Engineer: What surface does the binder cover on this target, the dTTP/UTP pyrophosphatase of Parabacteroides distasonis?

Target sequence: MLENLKKYKIVLASNSPRRRNLLSGLDIDFEVRVISDIDESYPDSIDSMEIPLYIARSKAEAYKPTMADDELLITADTIVWTFDGVMGKPANREEAYAMLHALSDHVHQVITGVCIMTKDKNVGFSVESAVCFAKLGDEEINYYLDKYKPYDKAGGYGIQEWIGYIGVEAINGSFYNVMGLPVQKLYQELKHF

Starting binder, a 90-residue minibinder: SKKEELEARGEELAEDGTDEMLEEVIRRAREDLPKREGDRILYQAAARIFKRRKNPDIVIRIARYLAENSGSKFYRRMFKFFKRMIKAMQ

Modelled complex:
Amino acid sequence: MLENLKKYKIVLASNSPRRRNLLSGLDIDFEVRVISDIDESYPDSIDSMEIPLYIARSKAEAYKPTMADDELLITADTIVWTFDGVMGKPANREEAYAMLHALSDHVHQVITGVCIMTKDKNVGFSVESAVCFAKLGDEEINYYLDKYKPYDKAGGYGIQEWIGYIGVEAINGSFYNVMGLPVQKLYQELKHF
Amino acid sequence: SKKEELEARGEELAEDGTDEMLEEVIRRAREDLPKREGDRILYQAAARIFKRRKNPDIVIRIARYLAENSGSKFYRRMFKFFKRMIKAMQ
């Protein structure tokens, strides 16, 4: 499959084990490349929906000097979007608790931006999924935080973890997008690249 | 507090909501609380009614109000989401 890409060495520019595992599910060979000091800032004026793609493109530009002529680079960025705005990674346990409490018994959006880049071509897209949480009790929130320590995740949670098992009532959109890489849309874009 | 009273009235909409109750809840959210807080409570009520699979008309009316009156792209996206999901359940 993806015969049009056999001329490329595919590179996943991400430190995320989840994205590595998701991309591997497309049955393609790729290498993981990680560089330091990437500027992930974005303009205050940017629409919240556009933030993940903007950051994914900024990451791609930062990797561009490392690319050989026969490489195809994939970058991604994921946010949680609520009525209170964008939720980033919690700085500490108190902030993580506040995030989970705010997500409890509500519907929020997860948006992932993806950039596919070669020396000659640049394609970007975003995918959104809505996630419906059950009411989460204080004991459940505290148990999750103490055991899983989800401080490296936007919104303070990973859907694939225990909290997804007990707390997610419904998803509209790709489950894989909520995990951090919309592999179905990515496959379609790679197919037509 | 006014916030707690409005939250309780939102829960009543989920069980026995009428047009008159809905208009009163929207009016109080607009008049009794800071705009951002009132909009949040209305959204929370709509989401909970939706999750209980009751009164889809009330969900749509609250979501429409928020989309048209909040200035928030989030509420506009959620209005589209609720419309899509409720249509799919019919």
């Amino acid at each position: 499959m993806l015969e049009n890409l056999k001329k490329y060495k595919i590179v996943l520019a991400s430190n995320s084990p989840r994205r590595r595992n998701l991309l591997s599910g497309l049955d393609i060979d790729f290498e993981v490349r990680v560089i330091s000091d990437i500027d992930e800032s974005y303009p205050d004026s940017i629409d919240s929906m556009e933030i993940p793609l903007y950051i994914a493109r900024s990451k791609a530009e930062a990797y561009k000097p490392t690319m050989a002529d026969d490489e195809l680079l994939i970058t991604a960025d994921t946010i949680v979007w609520t009525f209170d705005g964008v939720m980033g990674k919690p700085a500490n346990r108190e902030e993580a608790y506040a995030m989970l409490h705010a997500l409890s018994d509500h519907v929020h959006q997860v948006i992932t931006g993806v950039c596919i880049m070669t020396k000659d071509k640049n394609v970007g897209f975003s995918v959104e999924s809505a996630v419906c949480f059950a009411k989460l009790g204080d004991e459940e929130i505290n148990y999750y935080l103490d055991k899983y320590k989800p401080y490296d995740k936007a919104g303070g949670y990973g859907i694939q973890e225990w909290i997804g098992y007990i707390g997610v009532e419904a998803i509209n959109g790709s489950f894989y997008n909520v995990m951090g890489l919309p592999v179905q849309k990515l496959y379609q874009e790679l197919k037509h690249f | 507090s006014k916030k707690e009273e409005l939250e309780a009235r939102g829960e009543e909409l989920a069980e026995d909501g009428t047009d008159e109750m809905l208009e009163e809840v929207i009016r109080r959210a607009r008049e009794d609380l800071p705009k951002r807080e009132g909009d949040r409570i209305l959204y929370q009520a709509a989401a909970r009614i939706f999750k209980r699979r009751k009164n889809p008309d009330i969900v749509i009316r609250i979501a429409r109000y928020l989309a048209e009156n909040s200035g928030s792209k989030f509420y506009r996206r959620m209005f589209k989401f609720f419309k899509r999901m409720i249509k799919a359940m019919q």

Analyst: Its helices 3 and 5 lie across target strands and loops, covering aromatic W81, F83 and H106, nonpolar V107, and acidic D84, D105, E128 and E169. The structures are computed, and every binding outcome is a prediction drawn from them, not a measurement.

Engineer: The first trial edits the binder from M to E at position 85, in helix 5, where methionine rests against target N172.

Analyst: Predicted affinity increases greatly, making this the incumbent, the design that further edits build on. E85 hydrogen-bonds to N172, whose amide probably suits a polar partner better.

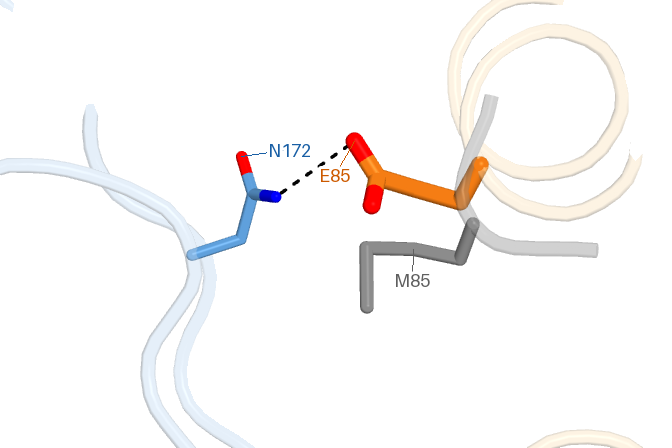
M to E at position 85 beside N172, with the old side chain gray, the new one orange and target residues blue. These views use one predicted model apiece and draw its polar contacts as dashes; the discussion ignores those that don't recur across predictions.

Engineer: What about F to E at position 74 with R to Q at position 77? In helix 5, F74 touches target W81, T82 and F83, while R77 touches M49 and W81 and pairs with E128.

Analyst: The pair is predicted to impair binding severely, and no reliable pose emerges. Putting charge against aromatic rings and removing a salt bridge could both contribute.

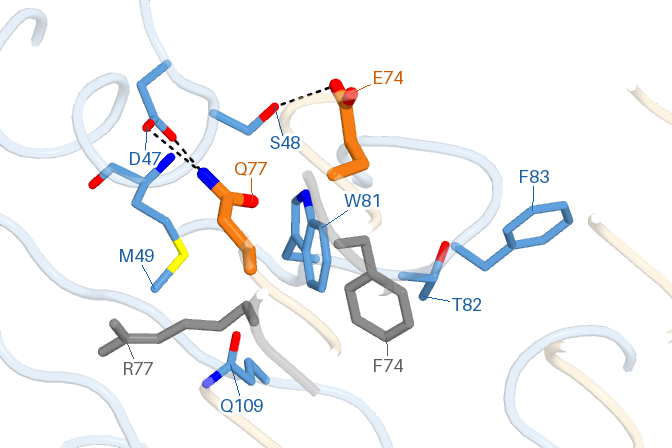
F to E at position 74 and R to Q at position 77, near target W81, T82 and F83.

Engineer: Take Y to E at position 43, in helix 3. Tyrosine leans on target F83 and hydrogen-bonds to the V107 backbone.

Analyst: Predicted affinity decreases sharply. E43 keeps the backbone bond and adds one to target H106, but leaves F83. Hydrogen bonding apparently cannot replace the ring's packing.

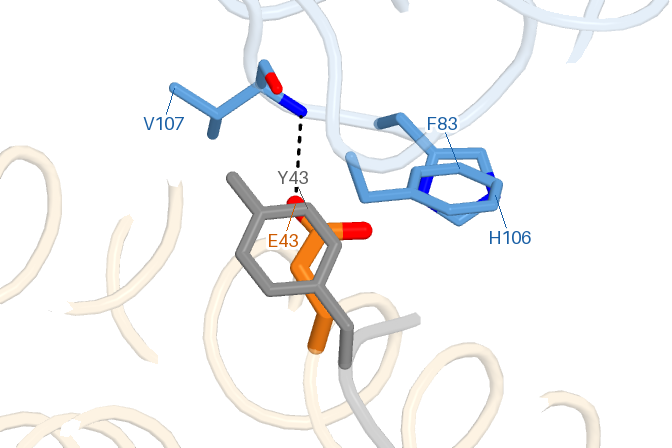
Y to E at position 43, with target F83, H106 and V107.

Engineer: And Q to S at position 44 with K to I at position 73? Q44 touches target H106, and K73 touches D47 and W81.

Analyst: Together they are predicted to impair binding. S44 hydrogen-bonds to H106 and I73 adds target M49, so the contacts don't explain the decline.

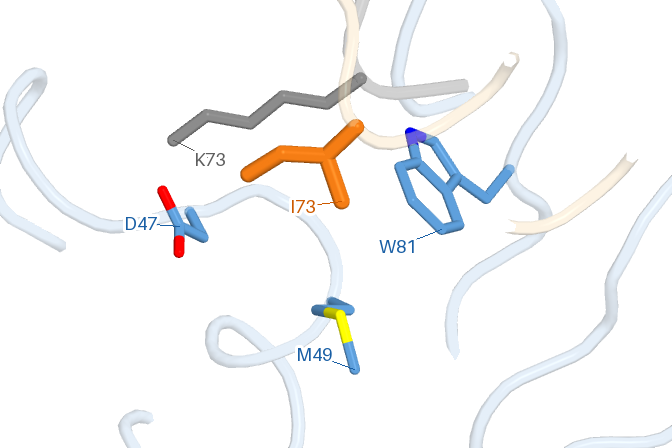
K to I at position 73, with target D47, M49 and W81.

Engineer: How does Y to F at position 75 fare? That helix 5 tyrosine sits against target F83.

Analyst: Predicted affinity decreases. F75 still meets F83, but binder Y43 no longer does. The missing hydroxyl may help arrange the neighboring rings.

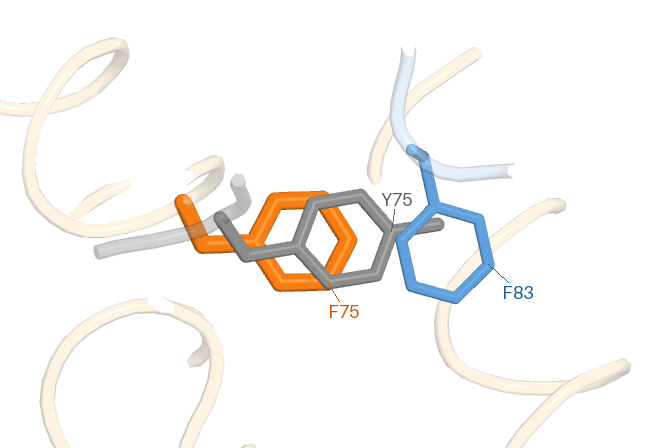
Y to F at position 75, beside target F83.

Engineer: Consider R to N at position 48, K to E at position 73 and Y to G at position 75. R48 pairs with target D105, K73 touches D47 and W81, and Y75 touches F83.

Analyst: The combination is predicted to impair binding heavily, leaving no dependable pose. Less positive charge facing an acidic surface, a missing ring and a helix-weakening glycine are all plausible causes.

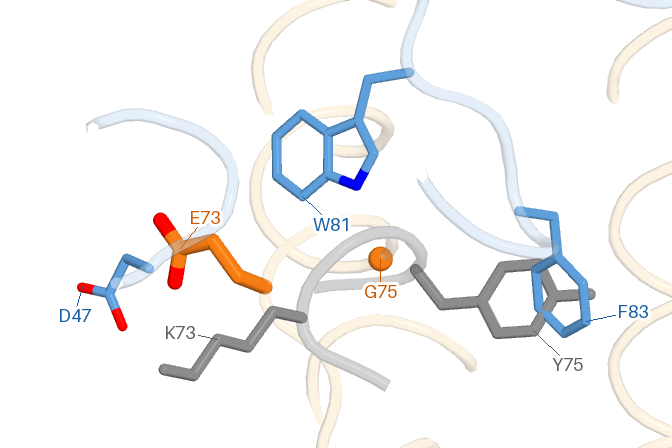
K to E at position 73 and Y to G at position 75, with target D47, W81 and F83.

Engineer: In helix 3, what about Q to R at position 44 with A to S at position 47? Q44 touches target H106, and A47 only grazes H106 and V107.

Analyst: These are predicted to improve binding, and both enter the incumbent. R44 lies along target F83, D105 and H106 and hydrogen-bonds to the backbone of H101, A102 and S104. S47 touches H106 and bonds to the V107 backbone. Arginine's reach and serine's small hydroxyl seem suited to these backbone groups, though neither edit is isolated.

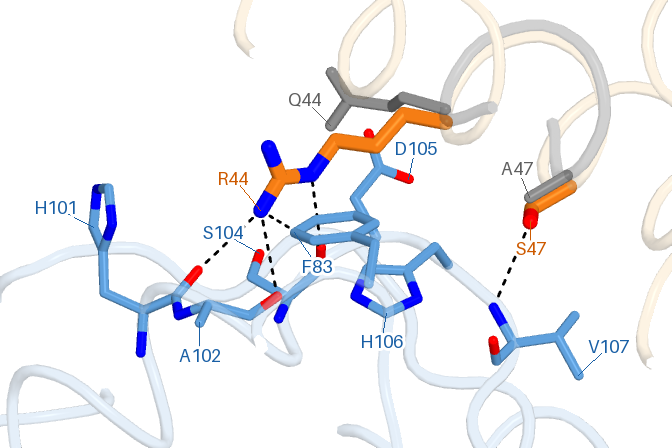
Q to R at position 44 and A to S at position 47, with target H101, A102, S104, H106 and V107.

Engineer: Now E to W at position 11, R to Y at position 44 and F to M at position 74. E11, in helix 1, has no lasting partner; R44 holds that target backbone, and F74 touches W81, T82 and F83.

Analyst: Predicted affinity decreases steeply, without a trustworthy pose. Tyrosine probably cannot reproduce arginine's hydrogen bonds, and methionine lacks a flat ring, but the causes can't be separated.

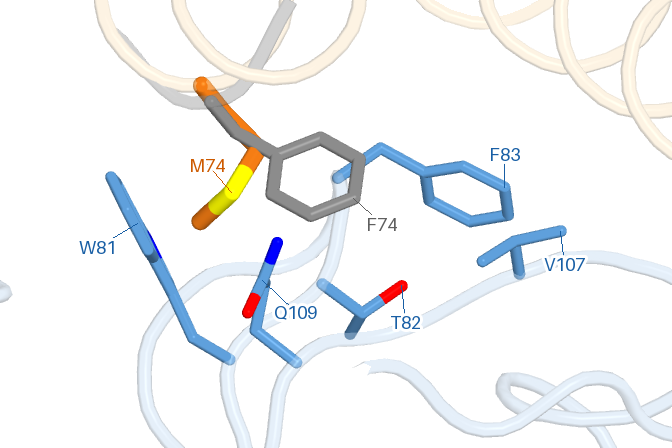
F to M at position 74 near target W81, T82 and F83, with the variant laid onto the earlier pose.

Engineer: What of R to K at position 36, K to M at position 51 and N to L at position 55? R36 pairs with target D84. K51, also in helix 3, pairs with D105 and E169, touches C132 and bonds to the F133 backbone. N55, in a loop, has no regular contact.

Analyst: Predicted affinity increases, and all three join the incumbent. M51 rests on C132 and E169, while K36 and L55 make no sustained contact. Salt bridges disappear, so the contacts don't readily explain the gain; perhaps methionine is easier to bury than lysine.

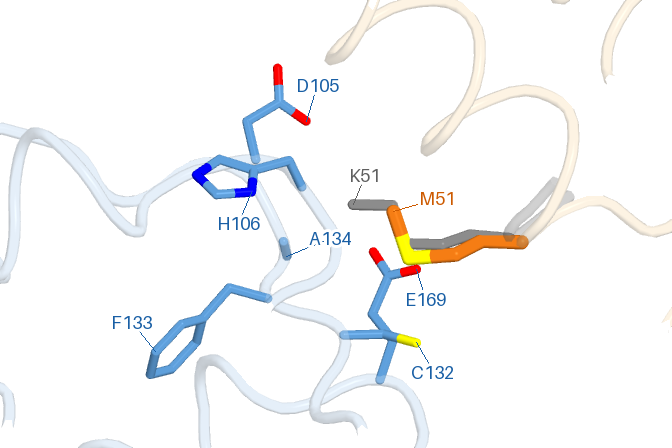
K to M at position 51, with target D105, C132, F133 and E169.

Engineer: And E to A at position 4, a helix 1 residue with no lasting target contact?

Analyst: Predicted affinity is essentially unchanged, so the incumbent stays. A4 also lies away from the target, which likely explains the indifference.

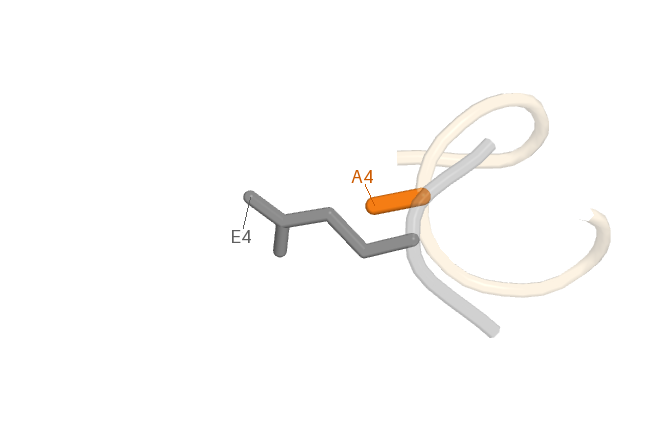
E to A at position 4, with no target residue close enough to draw.

Engineer: Suppose R to H at position 44, M to L at position 51 and M to V at position 78. R44 binds the target backbone, M51 touches C132 and E169, and M78, in helix 5, covers V107 and Q109.

Analyst: This set is predicted to impair binding greatly. H44 bonds to target H106 instead of that backbone, L51 keeps its partners and adds D105, and V78 loses touch. Shorter reach at 44 and 78 may be responsible.

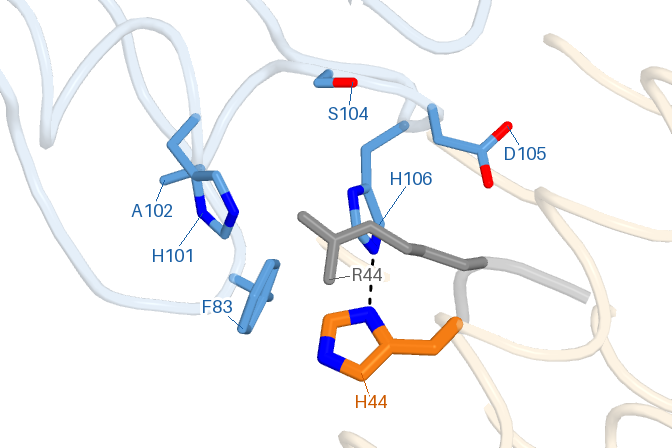
R to H at position 44, with target F83, H101, A102, S104 and H106.

Engineer: How about F to V at position 74, M to L at position 78 and E to Y at position 85? F74 touches target W81, T82 and F83, M78 covers V107 and Q109, and E85 bonds to N172.

Analyst: Predicted affinity decreases, and the binder repositions. V74 meets target S48, M49 and W81, L78 only brushes Q109, and Y85 touches A170. The new contacts apparently don't repay those lost.

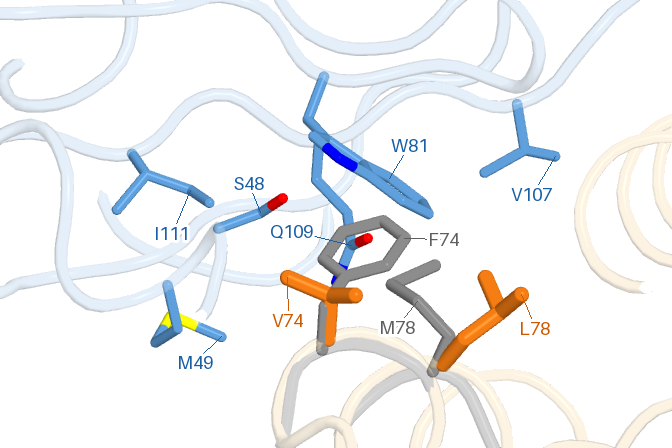
F to V at position 74 and M to L at position 78 near target W81, V107 and Q109, with the old binder laid onto the new pose.

Engineer: Take Y to E at position 43 with R to Q at position 48. Y43 touches target F83 and H106 and bonds to the V107 backbone; R48 pairs with D105.

Analyst: A large decrease in predicted affinity follows. E43 bonds to H106 but loses F83 and V107, and Q48 scarcely reaches D105. Glutamate at 43 is already unfavorable alone, so the cost at 48 is unclear.

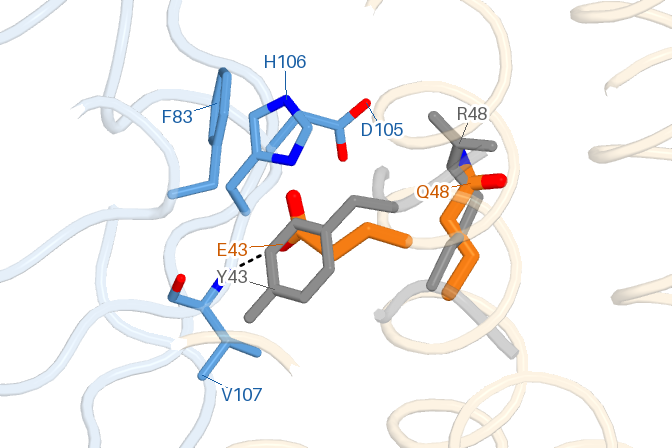
Y to E at position 43 and R to Q at position 48, with target F83, D105, H106 and V107.

Engineer: Then R to Q at position 44, Y to G at position 75 and M to S at position 78? R44 binds the target backbone, Y75 touches F83, and M78 covers V107 and Q109.

Analyst: They are predicted to impair binding substantially, with a displaced pose. Q44 touches target H106 and bonds to the V107 backbone, G75 loses contact, and S78 grazes W81. Smaller side chains probably leave the interface underfilled.

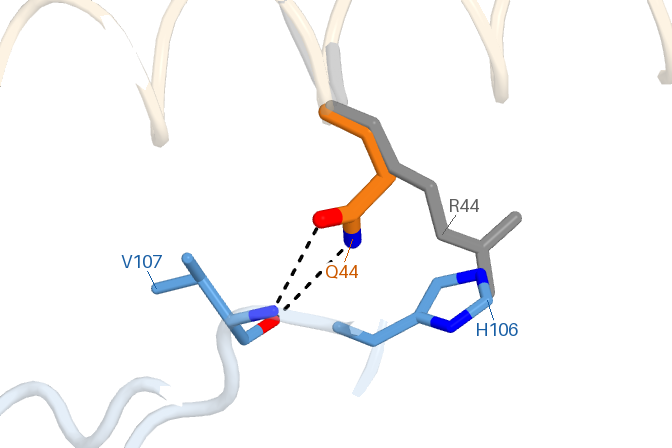
R to Q at position 44 near target H106 and V107, with the old binder laid onto the new pose.

Engineer: What about R to D at position 40, Y to M at position 43 and R to K at position 44? In helix 3, R40 touches target F83 and pairs with D84, Y43 contacts F83, H106 and V107, and R44 binds the backbone.

Analyst: Predicted affinity decreases markedly as the binder moves. D40 and K44 touch only F83, and M43 disengages. Aspartate may repel D84, and lysine keeps arginine's charge without its backbone bonds.

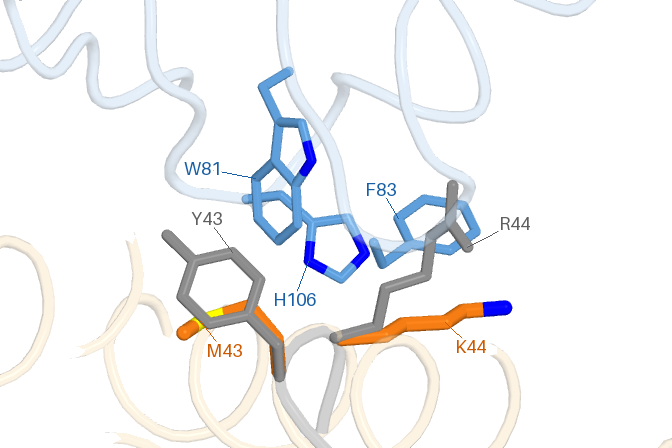
R to K at position 44 and Y to M at position 43 near target W81, F83 and H106, with the old binder laid onto the new pose.

Engineer: And M to R at position 78 alone, where methionine covers target V107 and Q109?

Analyst: It is predicted to impair binding severely. R78 touches W81 and Q109 and pairs with E128, but leaves V107; the pose changes, and binder Y43 loses its backbone bond. A salt bridge seems a poor exchange for nonpolar packing here.

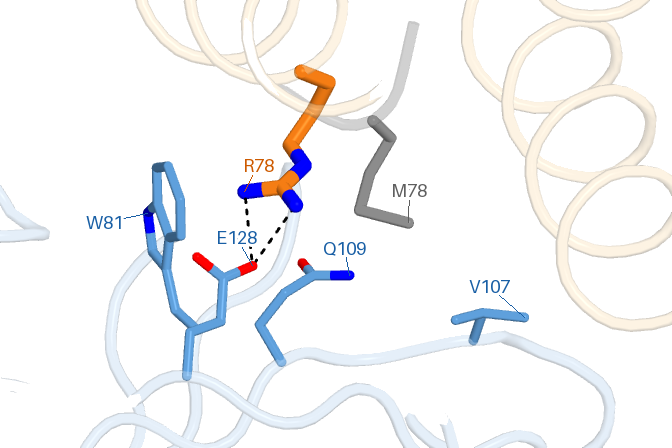
M to R at position 78, with target W81, V107, Q109 and E128.

Engineer: What does K to A at position 87 do? That helix 5 lysine has no regular target partner.

Analyst: Predicted affinity holds about level, and the edit isn't kept. A87 has no partner either, suggesting this side chain matters little to the interface.

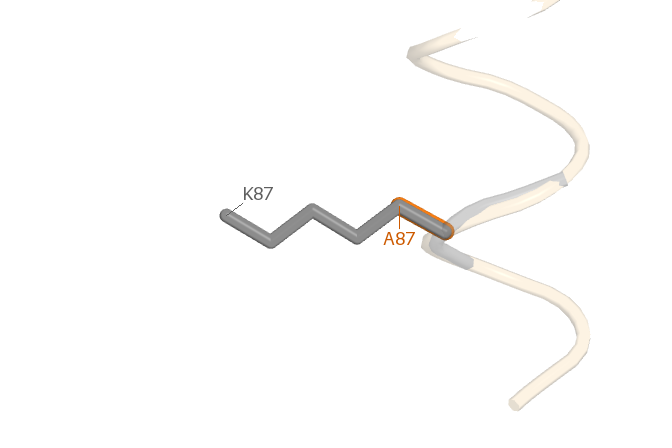
K to A at position 87, with no target residue near enough to draw.

Engineer: Consider E to N at position 11, F to Y at position 50 and F to G at position 81. E11 grazes target K135, F50 in helix 3 grazes V107, and F81 in helix 5 rests on A130 and N172.

Analyst: Predicted affinity decreases greatly, with an altered pose. N11 and G81 lack steady contact, and Y50 just brushes N172. Losing the ring at 81 is a likely cause, though not an isolated one.

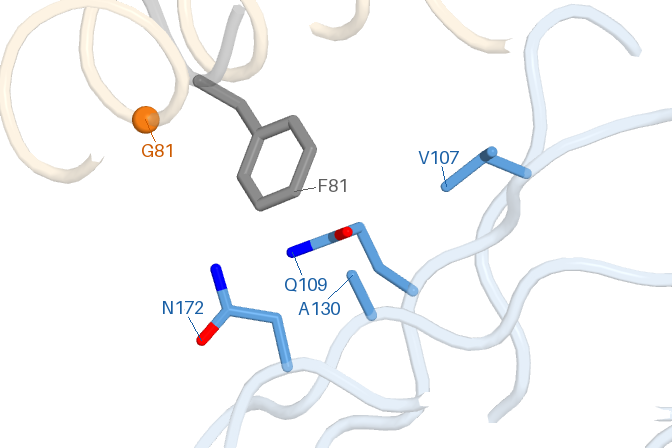
F to G at position 81, with target V107, Q109, A130 and N172.

Engineer: Which design comes out best, and what does this target want?

Analyst: The incumbent carrying K36, R44, S47, M51, L55 and E85 is predicted to improve binding greatly over the start, with a confidently modeled interface.

Final binder: SKKEELEARGEELAEDGTDEMLEEVIRRAREDLPKKEGDRILYRAASRIFMRRKLPDIVIRIARYLAENSGSKFYRRMFKFFKREIKAMQ

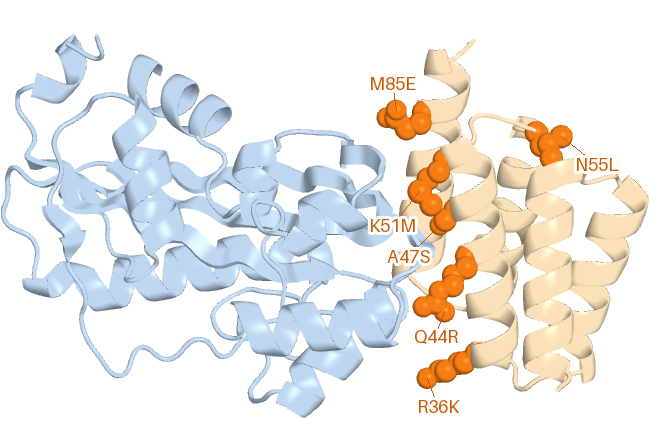
The whole final complex, with the target pale blue, the binder pale orange and side chains that differ from the start as orange spheres.

Analyst: The predictions favor binder tyrosines at 43 and 75 against target F83, methionine at 78 over V107, and a polar partner such as E85 for N172. With evidence only from combined edits, they also favor rings at 74 and 81, arginine at 44 and serine at 47 for the target backbone, methionine at 51 beside C132, and arginines at 40, 48 and 77 facing D84, D105 and E128. They argue against charging 43 or 78, shrinking the packed side chains, and giving up nonpolar contact for an extra hydrogen bond or salt bridge.